The target is a DUF6650 family protein from Streptosporangiaceae, possibly a single domain of it: MGRIPYEITGISTSLFGIQWQKKDTDRKIAHEVIIFLEDRRLLFGDRHVDDEAHCVQSAIQIRAFITEQLKRHKMGRELCLALKAMRSACRHFVDVAGPQGENFGYRMGPIGANRFGLALGDLRAQMGFYIATIATQYKIEVDDDLSTILPPPPKDEDGDPSWLPGFGGQQGDS

The starting binder is a nanobody, numbered sequentially rather than by an antibody scheme: QVQLQESGGGLVQPGGSLRLSCAASGTISSLNLLGWYRQAPGKERELVASILTPRLTQYAESVEGRFTISRDNVKNTLYLQMNSLKPEDTAMYYCRDFQSHSWGQGTQVTVSS

Backbone model:
């Protein structure tokens, strides 16, 4: 793999200045989102008996937080799409689980446990990739716990990784 | 809504190779996380590999170093190159678009002597 190329955005100083301001604003939004996600044990916590309802509530909290960010801020297209993708992943998890996790069954059967494991792993895989994307793009540090769901950093012969230590957790395992 | 169609499965001997393809219809952006899952008989479906960008990929430990996921955004196609295949890789393989929550119908991979 080659180095990550710098983007050349334009010749006009007015247009160039606008692009740098927009990226700095987006960095602040992305940082706030990552700080919030670092406190969501849904994303990295060990599974315990009867955790399904707590996981659903945490996913609902993530959806509400992201909706607030989208409502209060104008942001670039790529950040907006990443946030919407995270919210959609959480919405789908809640849809599969039911509003109190009741569809994960009924702790009496292996079908419910398998359904929970697949849904949780699917959610963590998606969230891990989108977090890695925005952390890399905006050079935001991710704490050790949340880092466990991130994909490994790309290997460059000459370039430094553009994300912080702790990347490289296995994605999608549950 | 995205529709996904897998192909490239088949019967192969241990140590052999296969390349799976997944053609997508509909809109796939560069921010769509795509992945391959597999399900062996009597087992739960498991994530095999996922890709967001050519440089941002992840693999299950059981396939690391043997499988390579890639995507062609011009052709809207996801690939899985499977090398050094083992009998335990025998499964139905599914393509997934995480953003639309879409699954393909699957393609069978059978590794047997």
């Amino acid at each position: 793999m080659g180095r990550i190329p710098y983007e050349i955005t334009g010749i006009s100083t007015s247009l160039f200045g606008i692009q740098w301001q927009k990226k700095d604003t987006d960095r602040k939004i992305a940082h706030e989102v990552i700080i919030f996600l670092e406190d969501r044990r849904l994303l990295f916590g060990d599974r315990h008996v009867d955790d399904e309802a707590h996981c659903v509530q945490s996913a609902i909290q993530i959806r509400a937080f992201i909706t607030e960010q989208l409502k209060r801020h104008k942001m670039g297209r790529e950040l907006c799409l990443a946030l919407k993708a995270m919210r959609s992943a959480c919405r789908h998890f809640v849809d599969v689980a039911g509003p109190q996790g009741e569809n994960f069954g009924y702790r009496m059967g292996p079908i419910g446990a398998n359904r929970f494991g697949l849904a949780l792993g699917d959610l963590r895989a998606q969230m891990g990739f989108y977090i890695a994307t925005i952390a890399t793009q905006y050079k935001i540090e991710v704490d050790d716990d949340l880092s466990t769901i991130l994909p490994p950093p790309p290997k460059d012969e000459d370039g430094d990784p553009s994300w912080l230590p702790g990347f490289g957790g296995q994605q999608g395992d549950s | 809504q995205v529709q996904l169609q897998e192909s490239g499965g088949g019967l192969v001997q241990p140590g052999g190779s296969l390349r799976l393809s997944c053609a997508a219809s509909g809109t796939i952006s560069s921010l769509n996380l795509l992945g391959w899952y597999r399900q062996a008989p009597g087992k739960e479906r498991e994530l095999v590999a996922s890709i967001l960008t050519p440089r941002l990929t992840q693999y299950a430990e059981s396939v690391e170093g043997r499988f390579t996921i890639s995507r062609d955004n011009v052709k809207n196609t996801l690939y899985l190159q499977m090398n050094s295949l083992k009998p335990e890789d025998t499964a139905m393989y599914y393509c997934r678009d995480f953003q639309s929550h879409s699954w393909g119908q699957g393609t069978q991979v059978t590794v047997s002597s």

The site is largely helical. The target's Phe129 offers an aromatic surface beside the polar Asp122 and Gln126, with Leu81, His92 and Tyr130 around them and a proline-rich loop spanning Pro151 to Pro154 alongside. Every structure and outcome here is a computed view of the interface, not a laboratory measurement. Mutations are always in the nanobody, and the residues they contact are the target's.

## Variant 1

Arg55→Gly/Leu56→Arg/Arg96→Leu alters the starting design. In CDR2, Arg55 rests on Pro154 and Leu56 on Phe129, Pro151 and Trp163; in CDR3, Arg96 forms a salt bridge with Asp122.

Predicted engagement with the target fades sharply, and no reliable pose emerges. Losing the salt bridge or placing a charge against nonpolar rings could each be responsible.

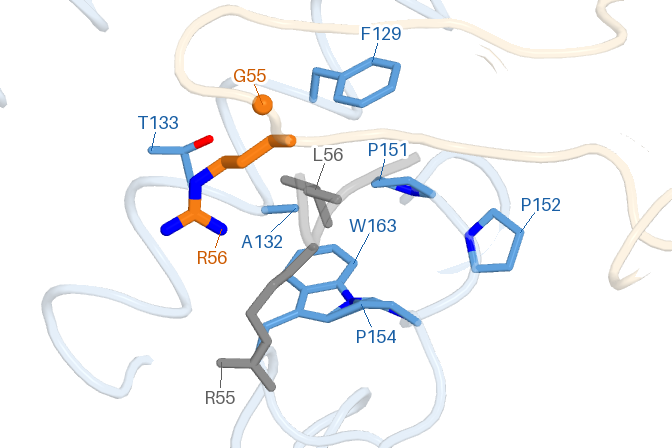
Leu56→Arg/Arg55→Gly near target Phe129, Pro151 and Pro154, with old side chains gray, new ones orange and target residues blue. Here and below, any dashes link polar atoms that lie close in one sampled model; the text counts only contacts that most of the models share.

## Variant 2

Ser50→Asp/Leu56→Phe changes CDR2 residues that both lie against Phe129, with Leu56 also reaching Pro151 and Trp163.

Binding is predicted to be much weaker than for the starting design. The variant cannot be placed with confidence. Burying a carboxylate against Phe129 is probably costly, though Phe56 may contribute too.

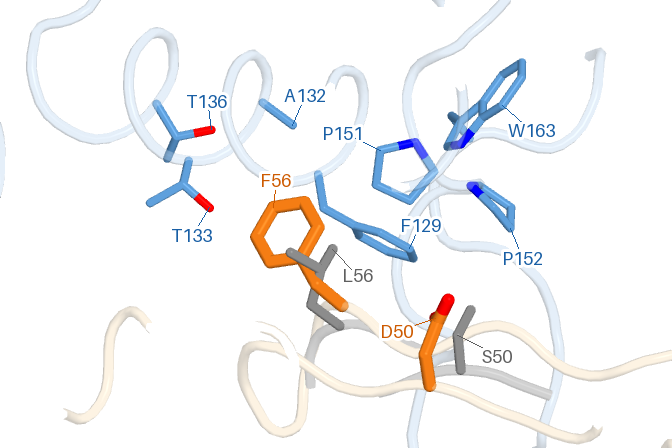
Leu56→Phe/Ser50→Asp near target Phe129, Pro151 and Trp163.

## Variant 3

Leu33→Phe/Leu56→Trp enlarges CDR1's Leu33, which touches Gln126 and Phe129, and Leu56, which touches Phe129, Pro151 and Trp163.

The modelled interface is plausibly far less stable. Phe33 keeps the same partners. Trp56 leaves Phe129 and Trp163, lying against Ala132, Pro151 and Pro154 and hydrogen-bonding to the Pro152 backbone. Those gains may not repay the loss of Phe129, or Phe33 may crowd the helix.

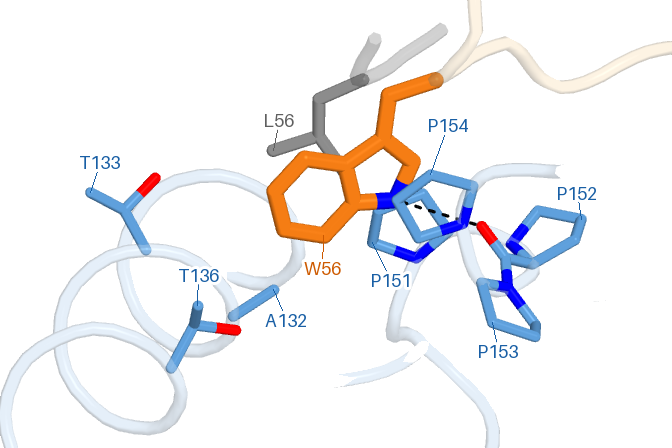
Leu56→Trp near target Ala132, Pro151, Pro152 and Pro154.

## Variant 4

Gln58→Ser/Ser100→Gly shortens CDR2's Gln58, which meets Phe129, Pro151 and Pro152, and CDR3's Ser100, which has no lasting contact.

Engagement is predicted to intensify, making this the current lead. The pose shifts: Ser58 retains only Phe129, Gly100 grazes His92, and the binder's Gln99 gains a hydrogen bond to target Ser88. Glycine may let CDR3 settle more comfortably, but neither mutation is tested alone.

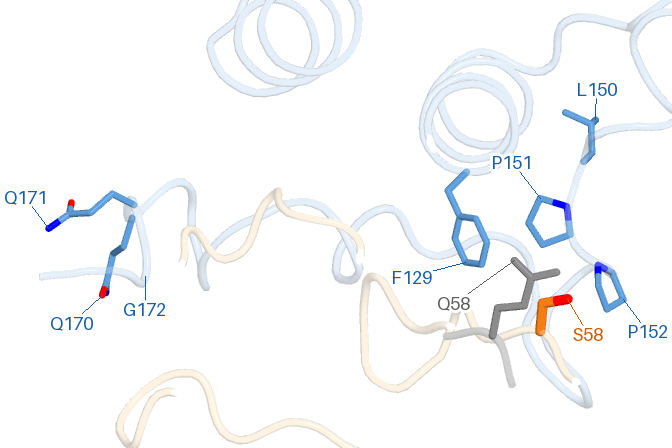
Gln58→Ser near target Phe129, Pro151 and Pro152.

## Variant 5

In Ile28→Lys/Ser29→Asn/Arg55→Tyr, the original CDR1 residues have no stable partners, while the lead's Arg55 touches Pro154 and hydrogen-bonds to the Lys155 backbone.

The computed binding is greatly weakened relative to the current lead, with no dependable pose. Tyrosine may fit the target loop poorly, or Ile28 may support CDR1's shape; the contacts do not settle it.

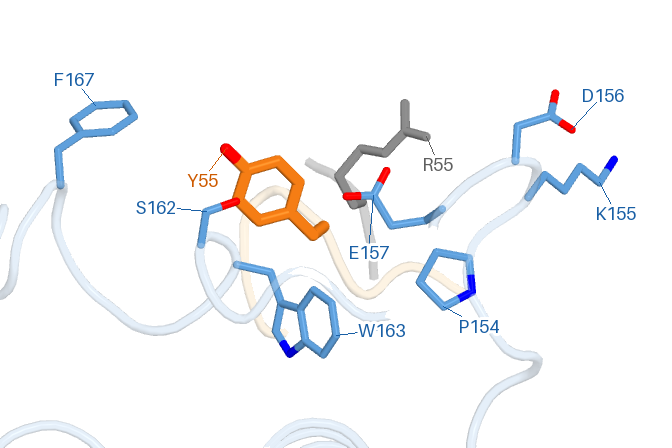
Arg55→Tyr near target Pro154 and Lys155, with the variant laid onto the earlier design's pose.

## Variant 6

Ser29→Asp/Leu33→Met/Thr53→Val replaces Leu33, which sits against Ala125, Gln126 and Phe129, along with Ser29 and Thr53, which make no consistent contact.

The predicted interface is much less stable. In a shifted pose, Asp29 pairs with Arg77, Val53 meets Phe16 and Ile18, and Met33 trades Ala125 for packing and a backbone hydrogen bond with Tyr130. The binder's Arg96 gains a hydrogen bond to His92, while its Gln99 loses the one to Ser88. The new peripheral contacts may pull the nanobody from a better fit.

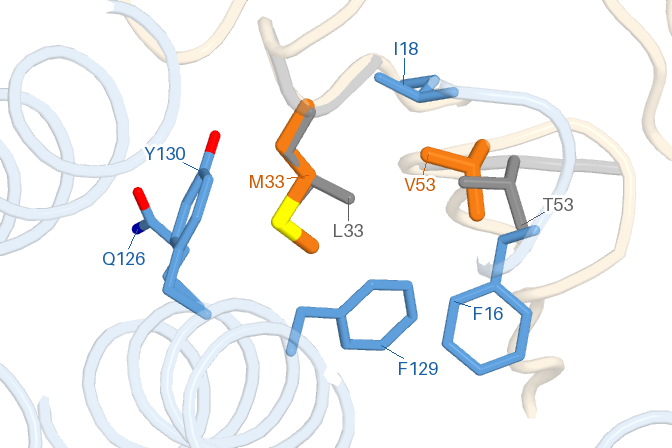
Leu33→Met/Thr53→Val near target Phe16, Ile18 and Tyr130, with the old binder laid onto the new pose.

## Variant 7

Leu33→Pro/Arg55→Val replaces the leucine on Ala125, Gln126 and Phe129 and the arginine on Pro154 and the Lys155 backbone.

Predicted engagement stays about steady, and the lead is kept. Pro33 touches Gln126, Phe129 and Tyr130, while Val55 holds Pro154 without the hydrogen bond. The binder's Tyr37 gains Leu118, but its Leu52 loses Tyr130 and its Ser58 loses Phe129. Gains and losses may cancel, and Arg55's hydrogen bond appears dispensable.

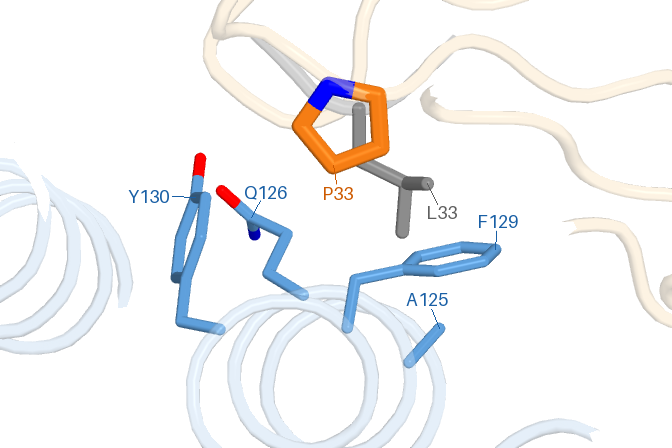
Leu33→Pro near target Ala125, Gln126, Phe129 and Tyr130.

## Variant 8

Leu52→Val/Leu56→Thr/Phe98→Pro reduces Leu52, on Phe129 and Tyr130; Leu56, on Phe129, Pro151 and Trp163; and Phe98, on Asp122, Ala125 and Gln126. Phe98 also makes a backbone hydrogen bond with Gln126.

The prediction is for far weaker binding than the lead's, and no convincing pose is found. Smaller side chains probably leave the helix poorly covered, and proline cannot donate a backbone hydrogen bond.

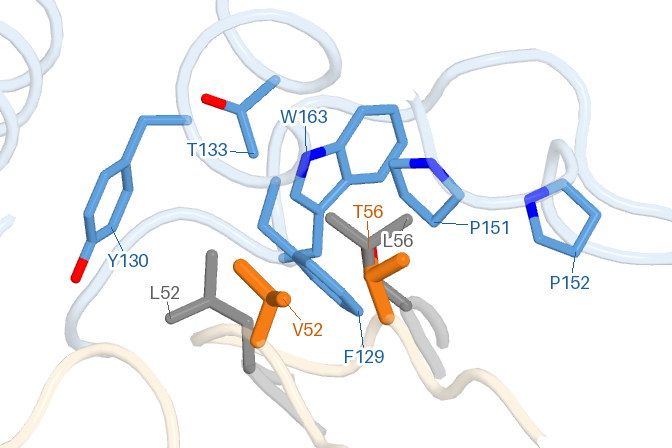
Leu56→Thr/Leu52→Val near target Phe129 and Tyr130, with the variant laid onto the earlier design's pose.

## Variant 9

Ser30→Gly/Leu31→Ile/Thr53→Ser involves CDR1's Leu31, which touches Leu81 and forms a backbone hydrogen bond with Tyr130. Ser30 and Thr53 have no regular partners.

The modelled interface is about as stable as before, so the lead stays. Despite a pose shift, Ile31 preserves both interactions and adds Phe16, which Gly30 brushes; Ser53 remains free. The binder's Leu52 also reaches Phe16, and its Tyr37 reaches Leu118. These conservative changes seem to maintain the fit, with little reward from Phe16.

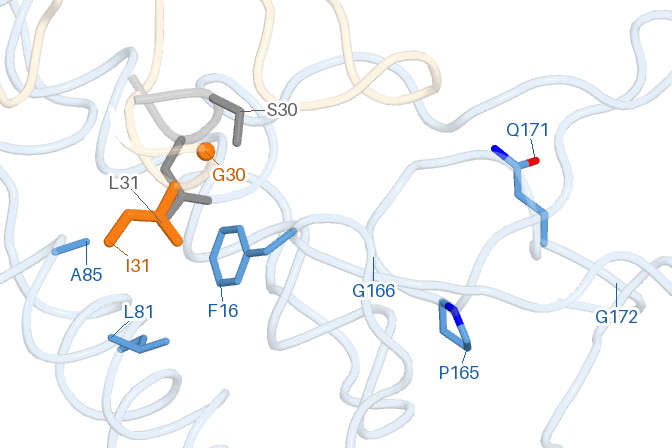
Leu31→Ile/Ser30→Gly near target Phe16 and Leu81.

## Variant 10

Ser30→Lys/Arg55→Phe/Ser58→Arg replaces the unengaged Ser30, Arg55 on Pro154 and the Lys155 backbone, and Ser58 on Phe129.

Engagement is expected to strengthen, and this becomes the current lead. The pose moves, and the binder's Leu56 loses Pro151. Lys30 finds no steady partner and Phe55 keeps Pro154. Arg58 lies along Phe129 and Pro151 and hydrogen-bonds to the backbone of Thr148, Ile149 and Leu150. Its guanidinium suits the carbonyls exposed where a helix ends, a plausible but unisolated source of the gain.

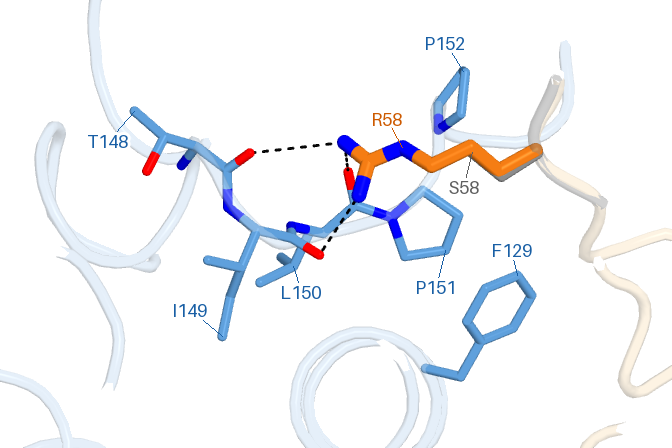
Ser58→Arg near target Phe129 and Thr148 to Pro151, with the old binder laid onto the new pose.

## Variant 11

Asn32→Val/Phe98→Tyr changes Asn32, which only skims Tyr130, and Phe98, which rests on Asp122 and Gln126.

Predicted binding is weakened relative to the current lead. Both replacements keep the same partners, so the contacts offer no explanation. An unsatisfied tyrosine hydroxyl or altered CDR1 geometry is possible.

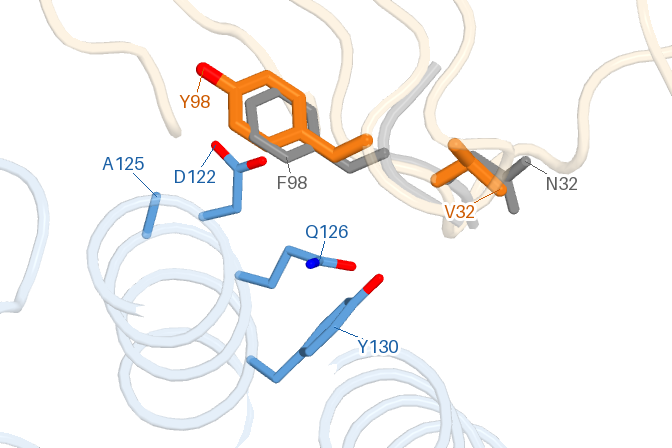
Phe98→Tyr/Asn32→Val near target Asp122, Gln126 and Tyr130.

## Variant 12

Ser50→Pro/Phe98→Leu replaces the serine against Phe129 and the aromatic ring against Asp122 and Gln126.

The computed interface is plausibly much less stable, with no trustworthy pose. Proline may distort the strand entering CDR2, and leucine may not reproduce the ring's flat packing.

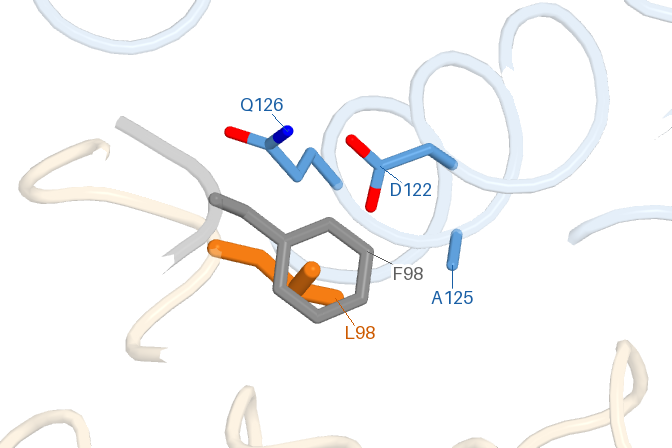
Phe98→Leu near target Asp122, Ala125 and Gln126.

## Variant 13

Leu31→Phe/Phe55→Glu/Leu56→Tyr changes Leu31, on Leu81 and backbone-bonded to Tyr130; Phe55, on Pro154; and Leu56, now on Phe129 and Pro154.

Predicted engagement intensifies, and this variant takes over as the current lead. Phe31 keeps its interactions and adds packing against Ala82 and Tyr130, while Glu55 still touches Pro154. Tyr56 retains Phe129 and Pro154, adds Ala132 and Thr133, and hydrogen-bonds to Thr136. The binder's Leu33 gains a backbone hydrogen bond with Tyr130. Both rings probably fill space left by leucine, and unlike the earlier Trp56, Tyr56 stays on Phe129. Credit cannot be divided among the mutations.

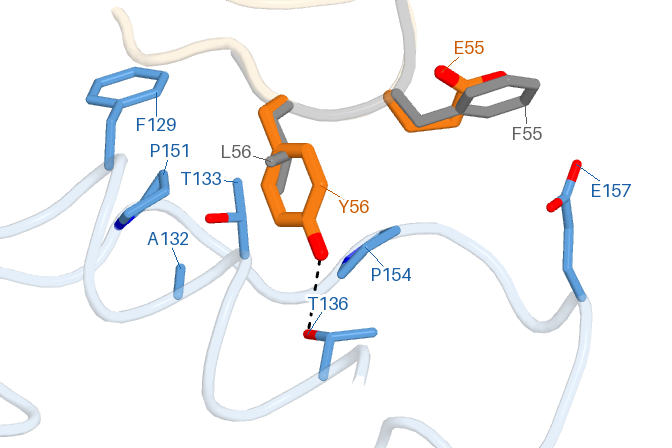
Leu56→Tyr/Phe55→Glu near target Phe129, Thr133, Thr136 and Pro154.

## Variant 14

Leu33→Ile/Tyr56→Lys replaces Leu33, on Ala125, Gln126 and Phe129 and backbone-bonded to Tyr130, and Tyr56, which spans Phe129, Ala132, Thr133, Thr136 and Pro154.

Binding is predicted to fall well below the current lead's. Ile33 touches Tyr130 but loses Ala125 and the hydrogen bond, and Lys56 holds only Phe129 and Thr133. The binder's Glu44 and Leu52 lose Asn114 and Tyr130, respectively. Flexible, charged lysine probably substitutes poorly for the ring, and isoleucine's branching may add to the cost.

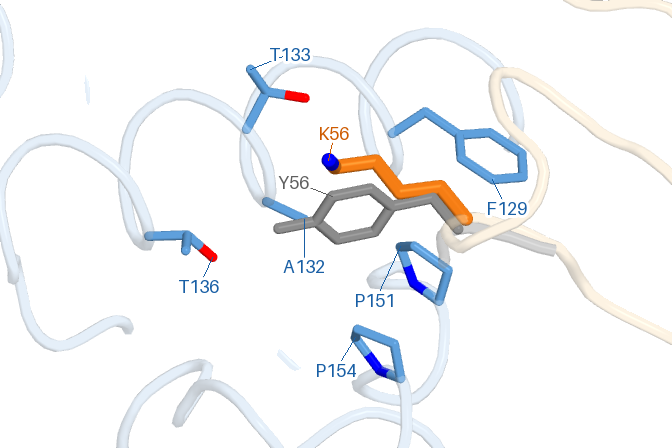
Tyr56→Lys near target Phe129, Thr133, Thr136 and Pro154.

## Variant 15

Phe31→His/Tyr56→Asn changes the rings that contact Leu81, Ala82 and Tyr130 on one side and Phe129, Ala132, Thr133, Thr136 and Pro154 on the other.

The modelled interface is far less stable. His31 keeps only the backbone hydrogen bond with Tyr130, and Asn56 only Phe129. Smaller, more polar side chains apparently give up useful packing at both patches.

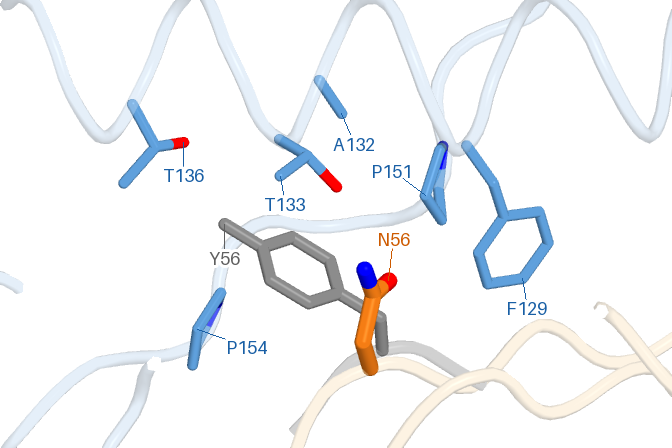
Tyr56→Asn near target Phe129, Ala132, Thr136 and Pro154.

## Variant 16

Glu55→Val/Arg58→Gln replaces Glu55, on Pro154, and Arg58, which lies on Phe129, Pro151 and Pro152 and bonds to the backbone from Thr148 to Leu150.

Engagement is expected to fade. Val55 and Gln58 preserve the packing partners, but the backbone hydrogen bonds disappear. Their loss is the likelier cause, since Val55 was tolerated in variant 7.

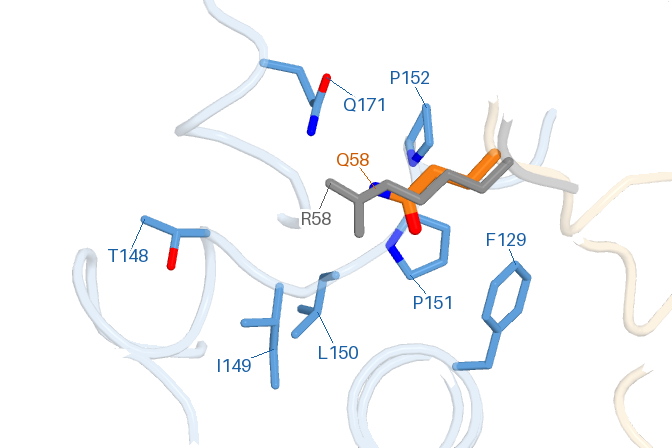
Arg58→Gln near target Phe129, Thr148, Ile149 and Leu150.

## The resulting design

Variant 13 is the best overall, with a confidently modelled interface and far better predicted binding than the start. It carries Ser30→Lys/Leu31→Phe/Arg55→Glu/Leu56→Tyr/Gln58→Arg/Ser100→Gly.

Its sequence is: QVQLQESGGGLVQPGGSLRLSCAASGTISKFNLLGWYRQAPGKERELVASILTPEYTRYAESVEGRFTISRDNVKNTLYLQMNSLKPEDTAMYYCRDFQGHSWGQGTQVTVSS

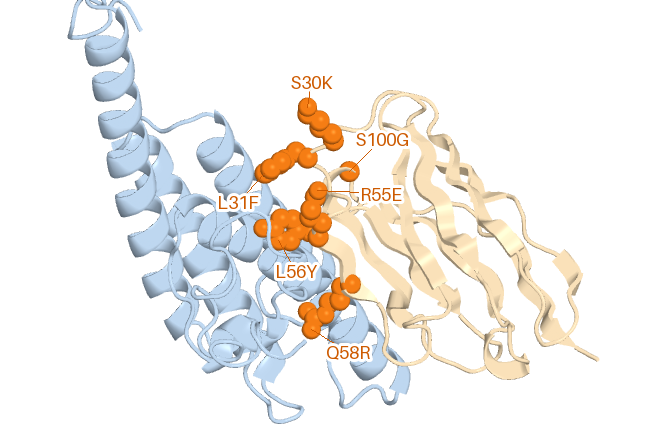
The whole final complex, with the target pale blue, the binder pale orange and side chains that differ from the start as orange spheres.

## What the predictions favor

Mutations were always tested in groups, so individual preferences are inferences. The predictions favor enclosing the target's Phe129 with the binder's Leu33, Ser50, Leu52, Tyr56 and Arg58. At binder position 56, tyrosine supplies both a ring for packing and a hydroxyl for target Thr136. At 58, arginine reaches the target backbone from Thr148 to Leu150, and at 31, phenylalanine covers target Leu81, Ala82 and Tyr130.

They also favor keeping the binder's Tyr37 and Arg96 as polar partners for target Asp122, with its Phe98 against Gln126 and the flexible Gly100 nearby. Binder position 55 is more permissive: arginine, valine, phenylalanine and glutamate all reach target Pro154.

The predictions argue against charged or small polar residues at binder position 56, histidine at 31, aspartate or proline at 50, and replacing Phe98. Bulk alone is no guide, since Phe56 and Trp56 both appear in poorly rated variants, and added contacts with target Phe16 or Arg77 bring no predicted gain.